A nanobody against a cobalamin B12-binding domain-containing protein from Pleosporales

A phenylalanine on a strand of the target lies among the aliphatic side chains of neighbouring helices, forming a nonpolar patch with charged residues around its rim. The target is a cobalamin B12-binding domain-containing protein from Pleosporales, possibly a single domain of it, and the binder is a nanobody. All structures and outcomes here are computed, and none is measured.

Target sequence: MEQPRRGPFRLVTVNTAPERAKKVIGRMIEELDGHYKIDHVANCTKIDEVASTVREHQPEVLFSASMWTPEEVAKIHSIAKSERPVQHGPDAVVQYLLEVVPGLLDSIER

Starting nanobody: DVQLQASGGGSVQAGGSLRLSCVASQNIDRFLFMGWYRQVPGSQRERVALIIGDYTFYAGSVEGRFTISRDNAKNSIYLQMNNLKPEDSAVYYCRAYRGRSYWGQGTQVTVSS

Numbering runs sequentially along each chain and follows no antibody scheme. Mutations are always in the nanobody. Each step is compared with the parent, the best design so far, and is carried forward only if it improves on it.

Step 1. Asp54Lys, in CDR2, gives much lower predicted affinity. Asp54 forms a salt bridge with target Arg20, and its backbone hydrogen-bonds to target Ser66. The variant has no reliable pose, plausibly because lysine puts a positive charge beside that arginine.

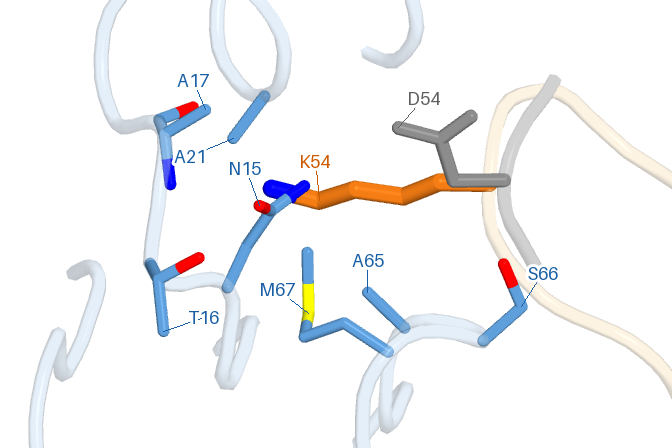
Asp54Lys overlaid on the parent's pose near target Asn15, Ser66 and Met67, with the old side chain gray, the new one orange and target residues blue. Here and below, any dashes link polar atoms that lie close in one sampled model; the description keeps to bonds found in a majority of the models.

Step 2. Tyr55Ile, in CDR2, is predicted to be strongly deleterious. The tyrosine sits among target Thr13, Val24, Ile25, Phe63, Ser64 and Ala65 and hydrogen-bonds to target Asn15. With isoleucine the docking is uncertain, suggesting that a shorter, branched side chain cannot fill this pocket as a ring does.

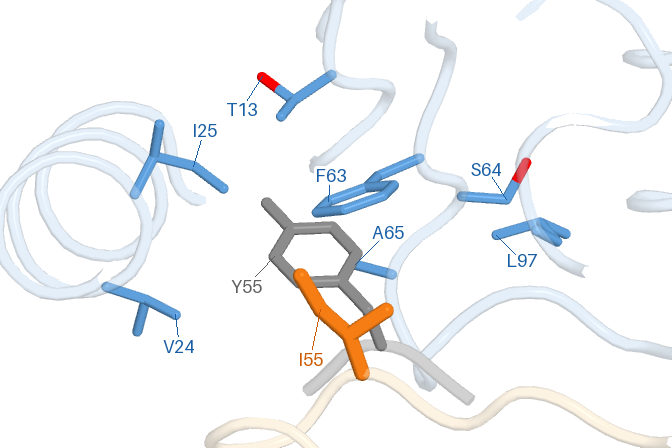
Tyr55Ile with target Thr13, Val24, Ile25 and Phe63.

Step 3. Leu50Ala/Arg95Trp/Arg98Glu is a far poorer predicted binder. In the parent, Leu50 of CDR2 rests against target Pro102, while Arg95 of CDR3 hydrogen-bonds to the backbone of target Leu105 and Ile108. Arg98 lies near the like charge of target Arg27, so glutamate looks reasonable there. The variant cannot be placed with confidence, however, and the three effects cannot be separated.

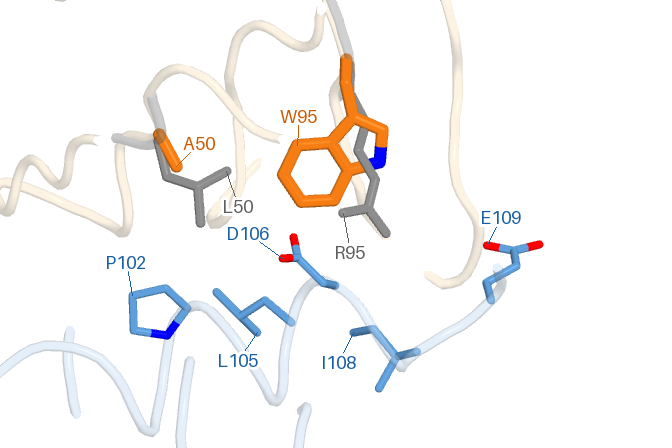
Arg95Trp and Leu50Ala overlaid on the parent's pose by target Pro102, Leu105 and Asp106.

Step 4. With Ile52Leu, in CDR2, predicted affinity is higher, and this variant becomes the parent. Isoleucine contacts target Phe63 and Leu105, whereas leucine reaches target Val24 and Met28. Moving the branch point outward probably fits this helical surface better. In CDR3, Tyr97 gains packing and a hydrogen bond with target Glu31, and Ser101 gains a hydrogen bond to target Glu109. The backbone of nanobody Asp29 loses its bond to target Arg27.

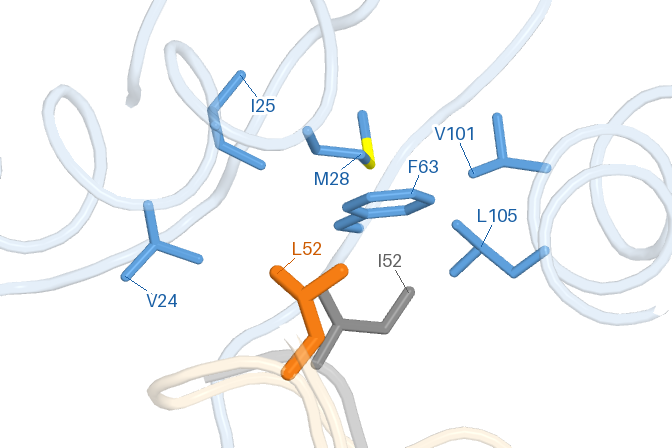
Ile52Leu among target Val24, Met28, Phe63 and Leu105.

Step 5. Leu32Asp/Asp54Ser/Phe57Tyr lowers predicted affinity sharply. Leu32 of CDR1 lies against target Arg27, Met28 and Glu31, and Phe57 of CDR2 against target Phe63 and Pro102. No dependable pose emerges. An acid beside Glu31, the loss of Asp54's charge and a hydroxyl on a nonpolar surface could each contribute.

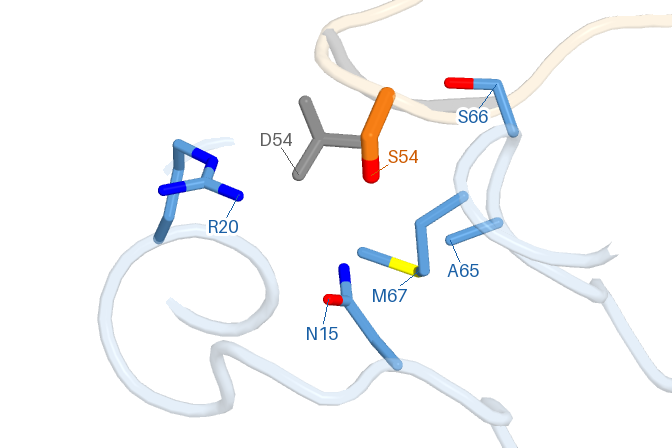
Asp54Ser overlaid on the parent's pose near target Asn15, Arg20 and Ser66.

Step 6. Arg95Tyr makes a much poorer predicted binder. The arginine donates a hydrogen bond to the backbone of target Leu105, but tyrosine finds no lasting contact and the pose shifts. Framework Arg47 loses its salt bridge with target Asp106, and Leu50 leaves target Leu105, although Asp29 regains its bond to target Arg27. A long, flexible donor seems to help hold this edge in place.

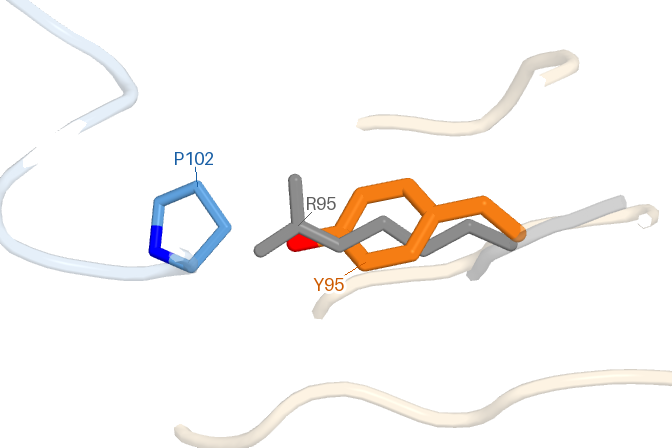
Arg95Tyr near target Pro102, with the parent overlaid on the variant's pose.

Step 7. Phe31Ala, in CDR1, is predicted to be neutral and is not kept. Either side chain only grazes target Arg27, so the ring appears dispensable. Elsewhere, target Glu109 gains a salt bridge with Arg95 and loses a hydrogen bond to the backbone of Ser101.

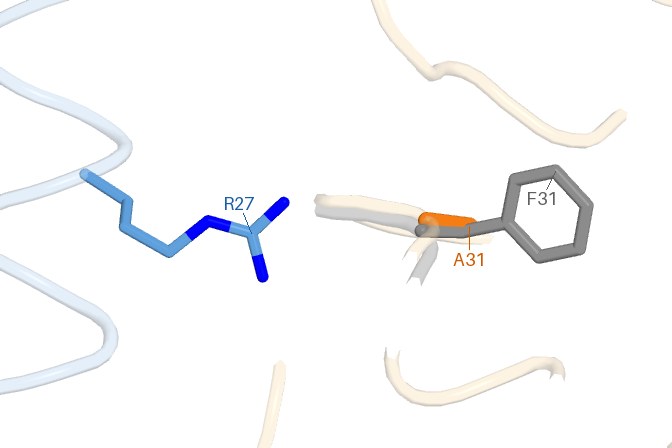
Phe31Ala beside target Arg27.

Step 8. For Tyr97Lys, predicted affinity is far lower. Tyrosine lies against target Glu31 and Ile108 and hydrogen-bonds to the glutamate. Lysine stays against Ile108, bonds to its backbone and forms a salt bridge with target Glu109, but abandons Glu31. Target Leu105 also loses its contacts with Leu50 and Arg95, while gaining one with Leu52. The new ion pair apparently does not repay these losses.

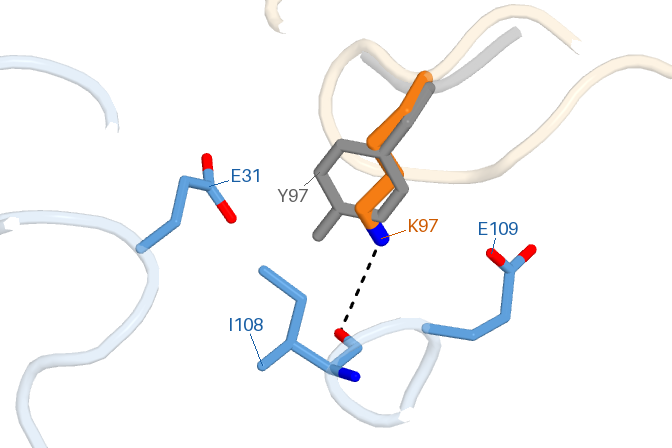
Tyr97Lys with target Glu31, Ile108 and Glu109.

Step 9. Leu32Ile/Thr56Val/Tyr97Asn is predicted to be highly deleterious. Thr56 of CDR2 has no stable contact to lose. The model cannot settle on a pose, perhaps because isoleucine fits less well against target Met28, or because asparagine is too short to span target Glu31 and Ile108.

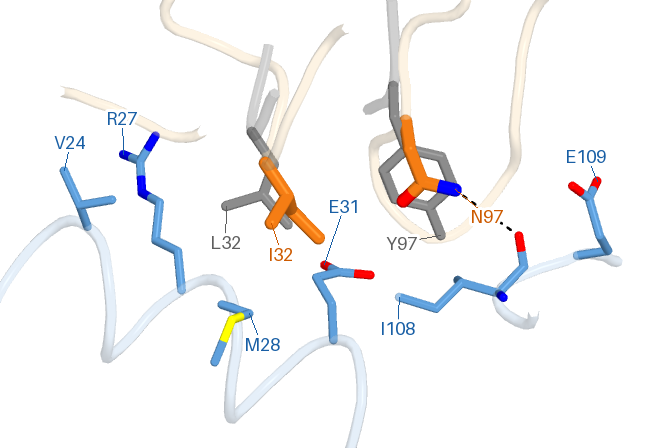
Leu32Ile and Tyr97Asn near target Arg27, Met28, Glu31 and Ile108.

Step 10. Leu52Trp brings a large fall in predicted affinity. Leucine fits against target Val24 and Met28, while the tryptophan variant has no trustworthy placement. The indole is probably too bulky for a space that suits a medium aliphatic side chain.

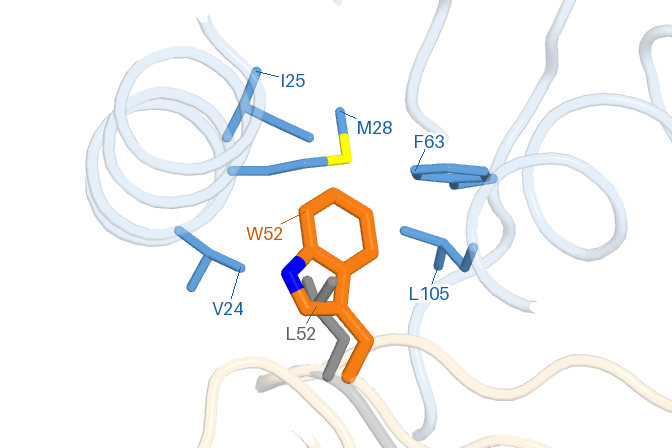
Leu52Trp among target Val24, Ile25, Met28 and Phe63.

Step 11. Arg95Tyr/Tyr97Ile/Arg98Glu is a much poorer predicted binder. It removes the side chains that hydrogen-bond to target Leu105 and Glu31, and its pose is unresolved. Arg95Tyr alone was damaging in step 6, so little can be concluded about the others. Arg98 has no persistent target contact in this parent.

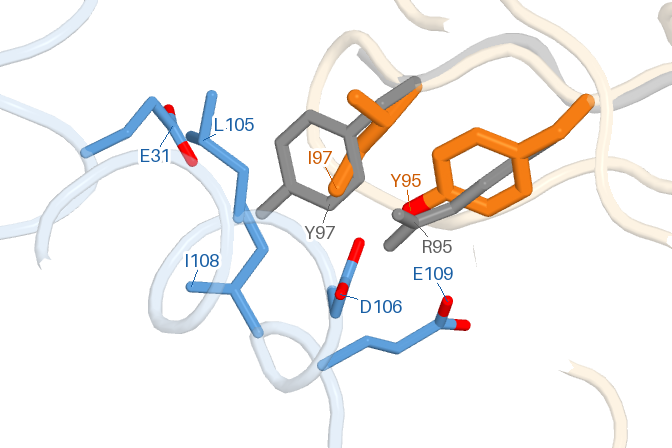
Tyr97Ile and Arg95Tyr overlaid on the parent's pose by target Glu31, Leu105 and Ile108.

Step 12. After Tyr55Ser, predicted affinity is much lower. Here the parent's ring contacts target Thr13, Ala21, Ile25 and Phe63 through Ala65. Serine retains a hydroxyl but would leave most of that pocket empty, and no convincing complex forms. Together with step 2, this suggests that the ring matters.

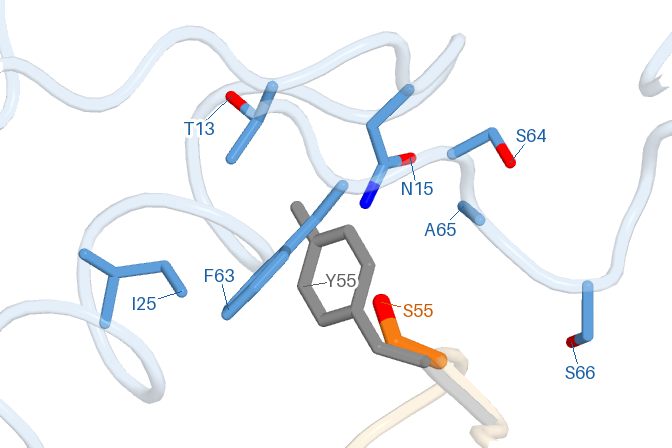
Tyr55Ser overlaid on the parent's pose near target Thr13, Asn15, Ile25 and Phe63.

Step 13. Phe31Val/Leu32Phe/Ser101Tyr is predicted to be severely deleterious. The variant's position on the target is uncertain. Since position 31 tolerates alanine, likelier causes are crowding by Phe32 against target Arg27 and Met28, or disruption of Ser101's hydrogen bonds to target Glu109.

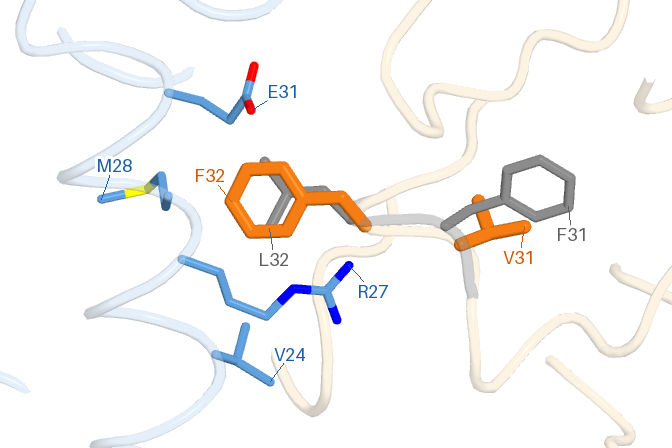
Leu32Phe and Phe31Val overlaid on the parent's pose by target Arg27, Met28 and Glu31.

Step 14. Leu52Tyr/Tyr97Leu/Ser101Asn yields a far poorer predicted binder. A large ring again replaces the leucine beside target Val24 and Met28, and the hydroxyls that bond to target Glu31 and Glu109 are gone. With no credible pose, the loss cannot be assigned to any one change.

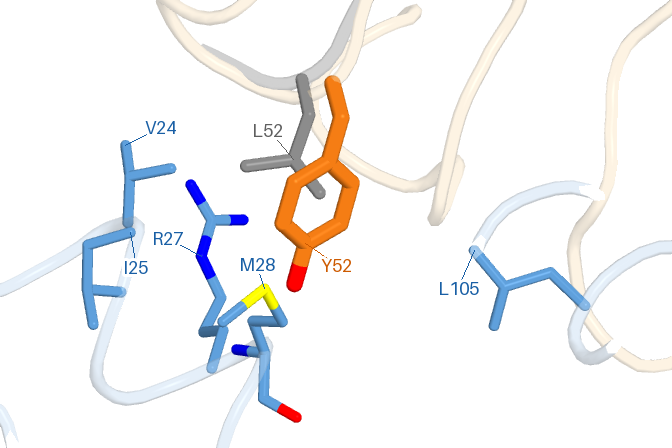
Leu52Tyr near target Val24, Met28 and Leu105.

Step 15. Leu50Ser/Tyr55Arg/Tyr97Phe greatly lowers predicted affinity. Serine takes away the nonpolar bulk that meets target Leu105, arginine brings a charge to the pocket by target Phe63, and phenylalanine cannot hydrogen-bond to target Glu31. Any of these could explain why the docking becomes unreliable.

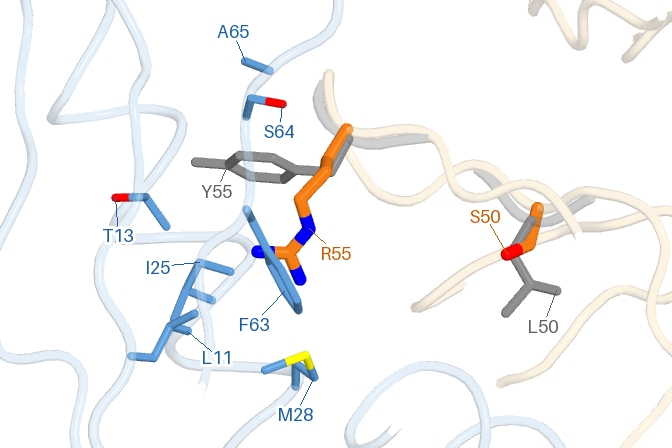
Tyr55Arg and Leu50Ser overlaid on the parent's pose near target Thr13, Ile25 and Phe63.

Step 16. Tyr55Phe/Thr56Val/Tyr58Leu is a better predicted binder, and all three mutations pass into the new parent. Phe55 keeps the ring's pocket contacts and adds target Val24, while giving up the hydrogen bond to target Asn15. Asp54 now bonds to that asparagine and touches target Met67, losing its packing against target Arg20 but keeping the salt bridge. Val56 only brushes target Ser66, and position 58 has no regular contact before or after. A fully nonpolar ring may suit the pocket, but no variant isolates its effect.

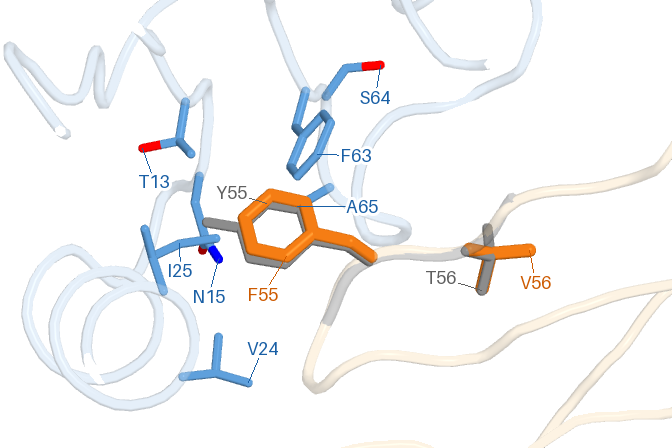
Tyr55Phe and Thr56Val with target Thr13, Asn15, Val24 and Phe63.

Step 17. With Asp54Asn/Tyr97Leu/Gly99Thr, predicted affinity is far lower. Asparagine keeps aspartate's shape but cannot form the salt bridge to target Arg20, and leucine cannot hydrogen-bond to target Glu31. Gly99 of CDR3 only skims target Glu31 and Arg110. The pose is undetermined, and the cause may be shared.

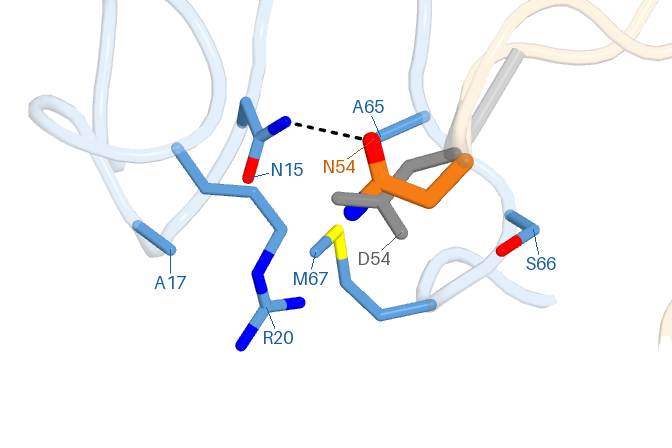
Asp54Asn near target Asn15, Arg20, Ser66 and Met67.

Step 18. Phe31Leu/Phe33Pro/Phe57Asn is predicted to be strongly deleterious. Phe33 of CDR1 covers target Leu105 and Ile108, and Phe57 covers target Phe63 and Pro102. The variant fails to dock convincingly, possibly because it loses both rings or because proline distorts the backbone.

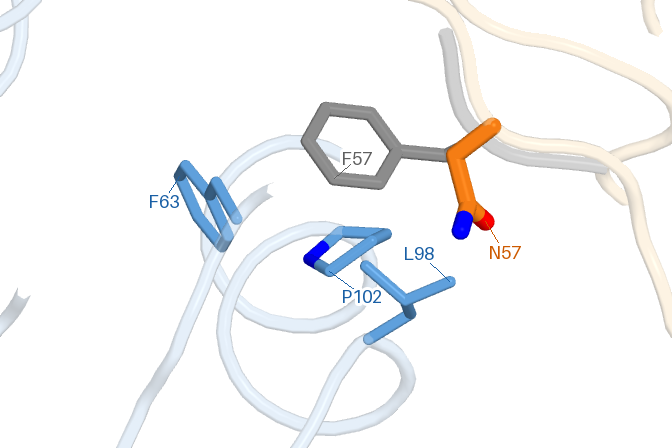
Phe57Asn overlaid on the parent's pose by target Phe63, Leu98 and Pro102.

Step 19. Phe33Trp leaves predicted affinity about the same, so the parent stays. Tryptophan keeps the contact with target Leu105 but not target Ile108. Arg95 trades its hydrogen bond to the Leu105 backbone for salt bridges with target Asp106 and Glu109, and Arg47 gains a bond to the backbone of target Pro102. These changes appear to balance.

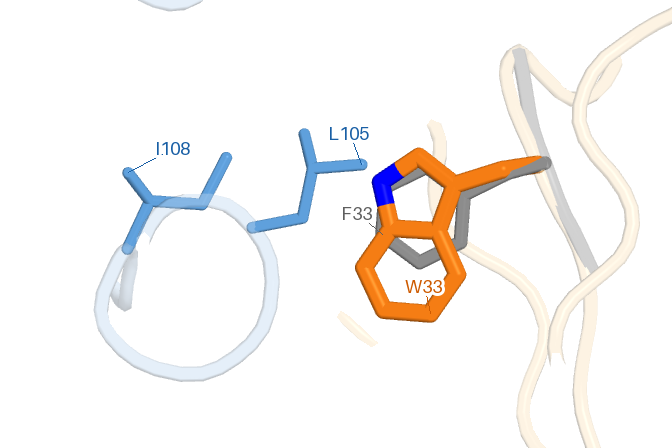
Phe33Trp beside target Leu105 and Ile108.

The best design overall is that of step 16, carrying Ile52Leu/Tyr55Phe/Thr56Val/Tyr58Leu. It is a far better predicted binder than the starting nanobody, though its modelled interface is only moderately confident.

Final nanobody: DVQLQASGGGSVQAGGSLRLSCVASQNIDRFLFMGWYRQVPGSQRERVALILGDFVFLAGSVEGRFTISRDNAKNSIYLQMNNLKPEDSAVYYCRAYRGRSYWGQGTQVTVSS

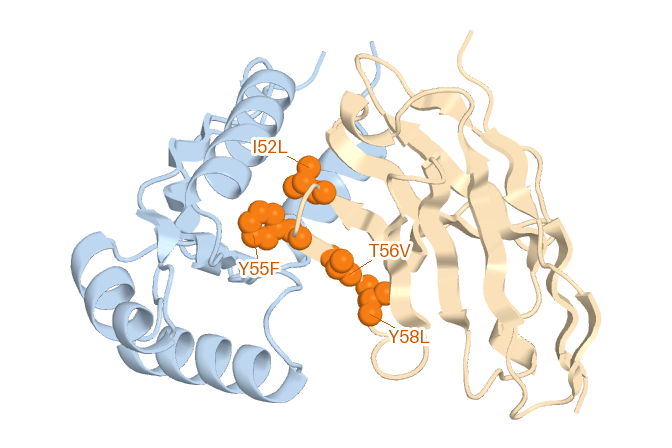
The final complex, with the target pale blue, the nanobody pale orange and side chains that differ from the start as orange spheres.

Against this target, the predictions favor a nonpolar CDR2 core with polar anchors around it. Nanobody position 55 needs a phenylalanine or tyrosine ring in the pocket by target Ile25 and Phe63. Position 52 prefers leucine against target Val24 and Met28. Around them, the models favor Asp54 by target Arg20, Arg95 by the backbone of target Leu105, and Tyr97 spanning target Glu31 and Ile108.

Nanobody Leu32, Leu50 and Phe57 extend the nonpolar contact, although they were changed only in combinations. Framework Tyr37 and Arg47, never mutated, engage target Asp106. Position 33 accepts phenylalanine or tryptophan, and position 31 tolerates alanine.

The predictions argue against small or branched side chains at nanobody position 55, a bulky ring at 52, a positive charge at 54, and tyrosine at 95. They also disfavor lysine at 97, even though it gains a salt bridge.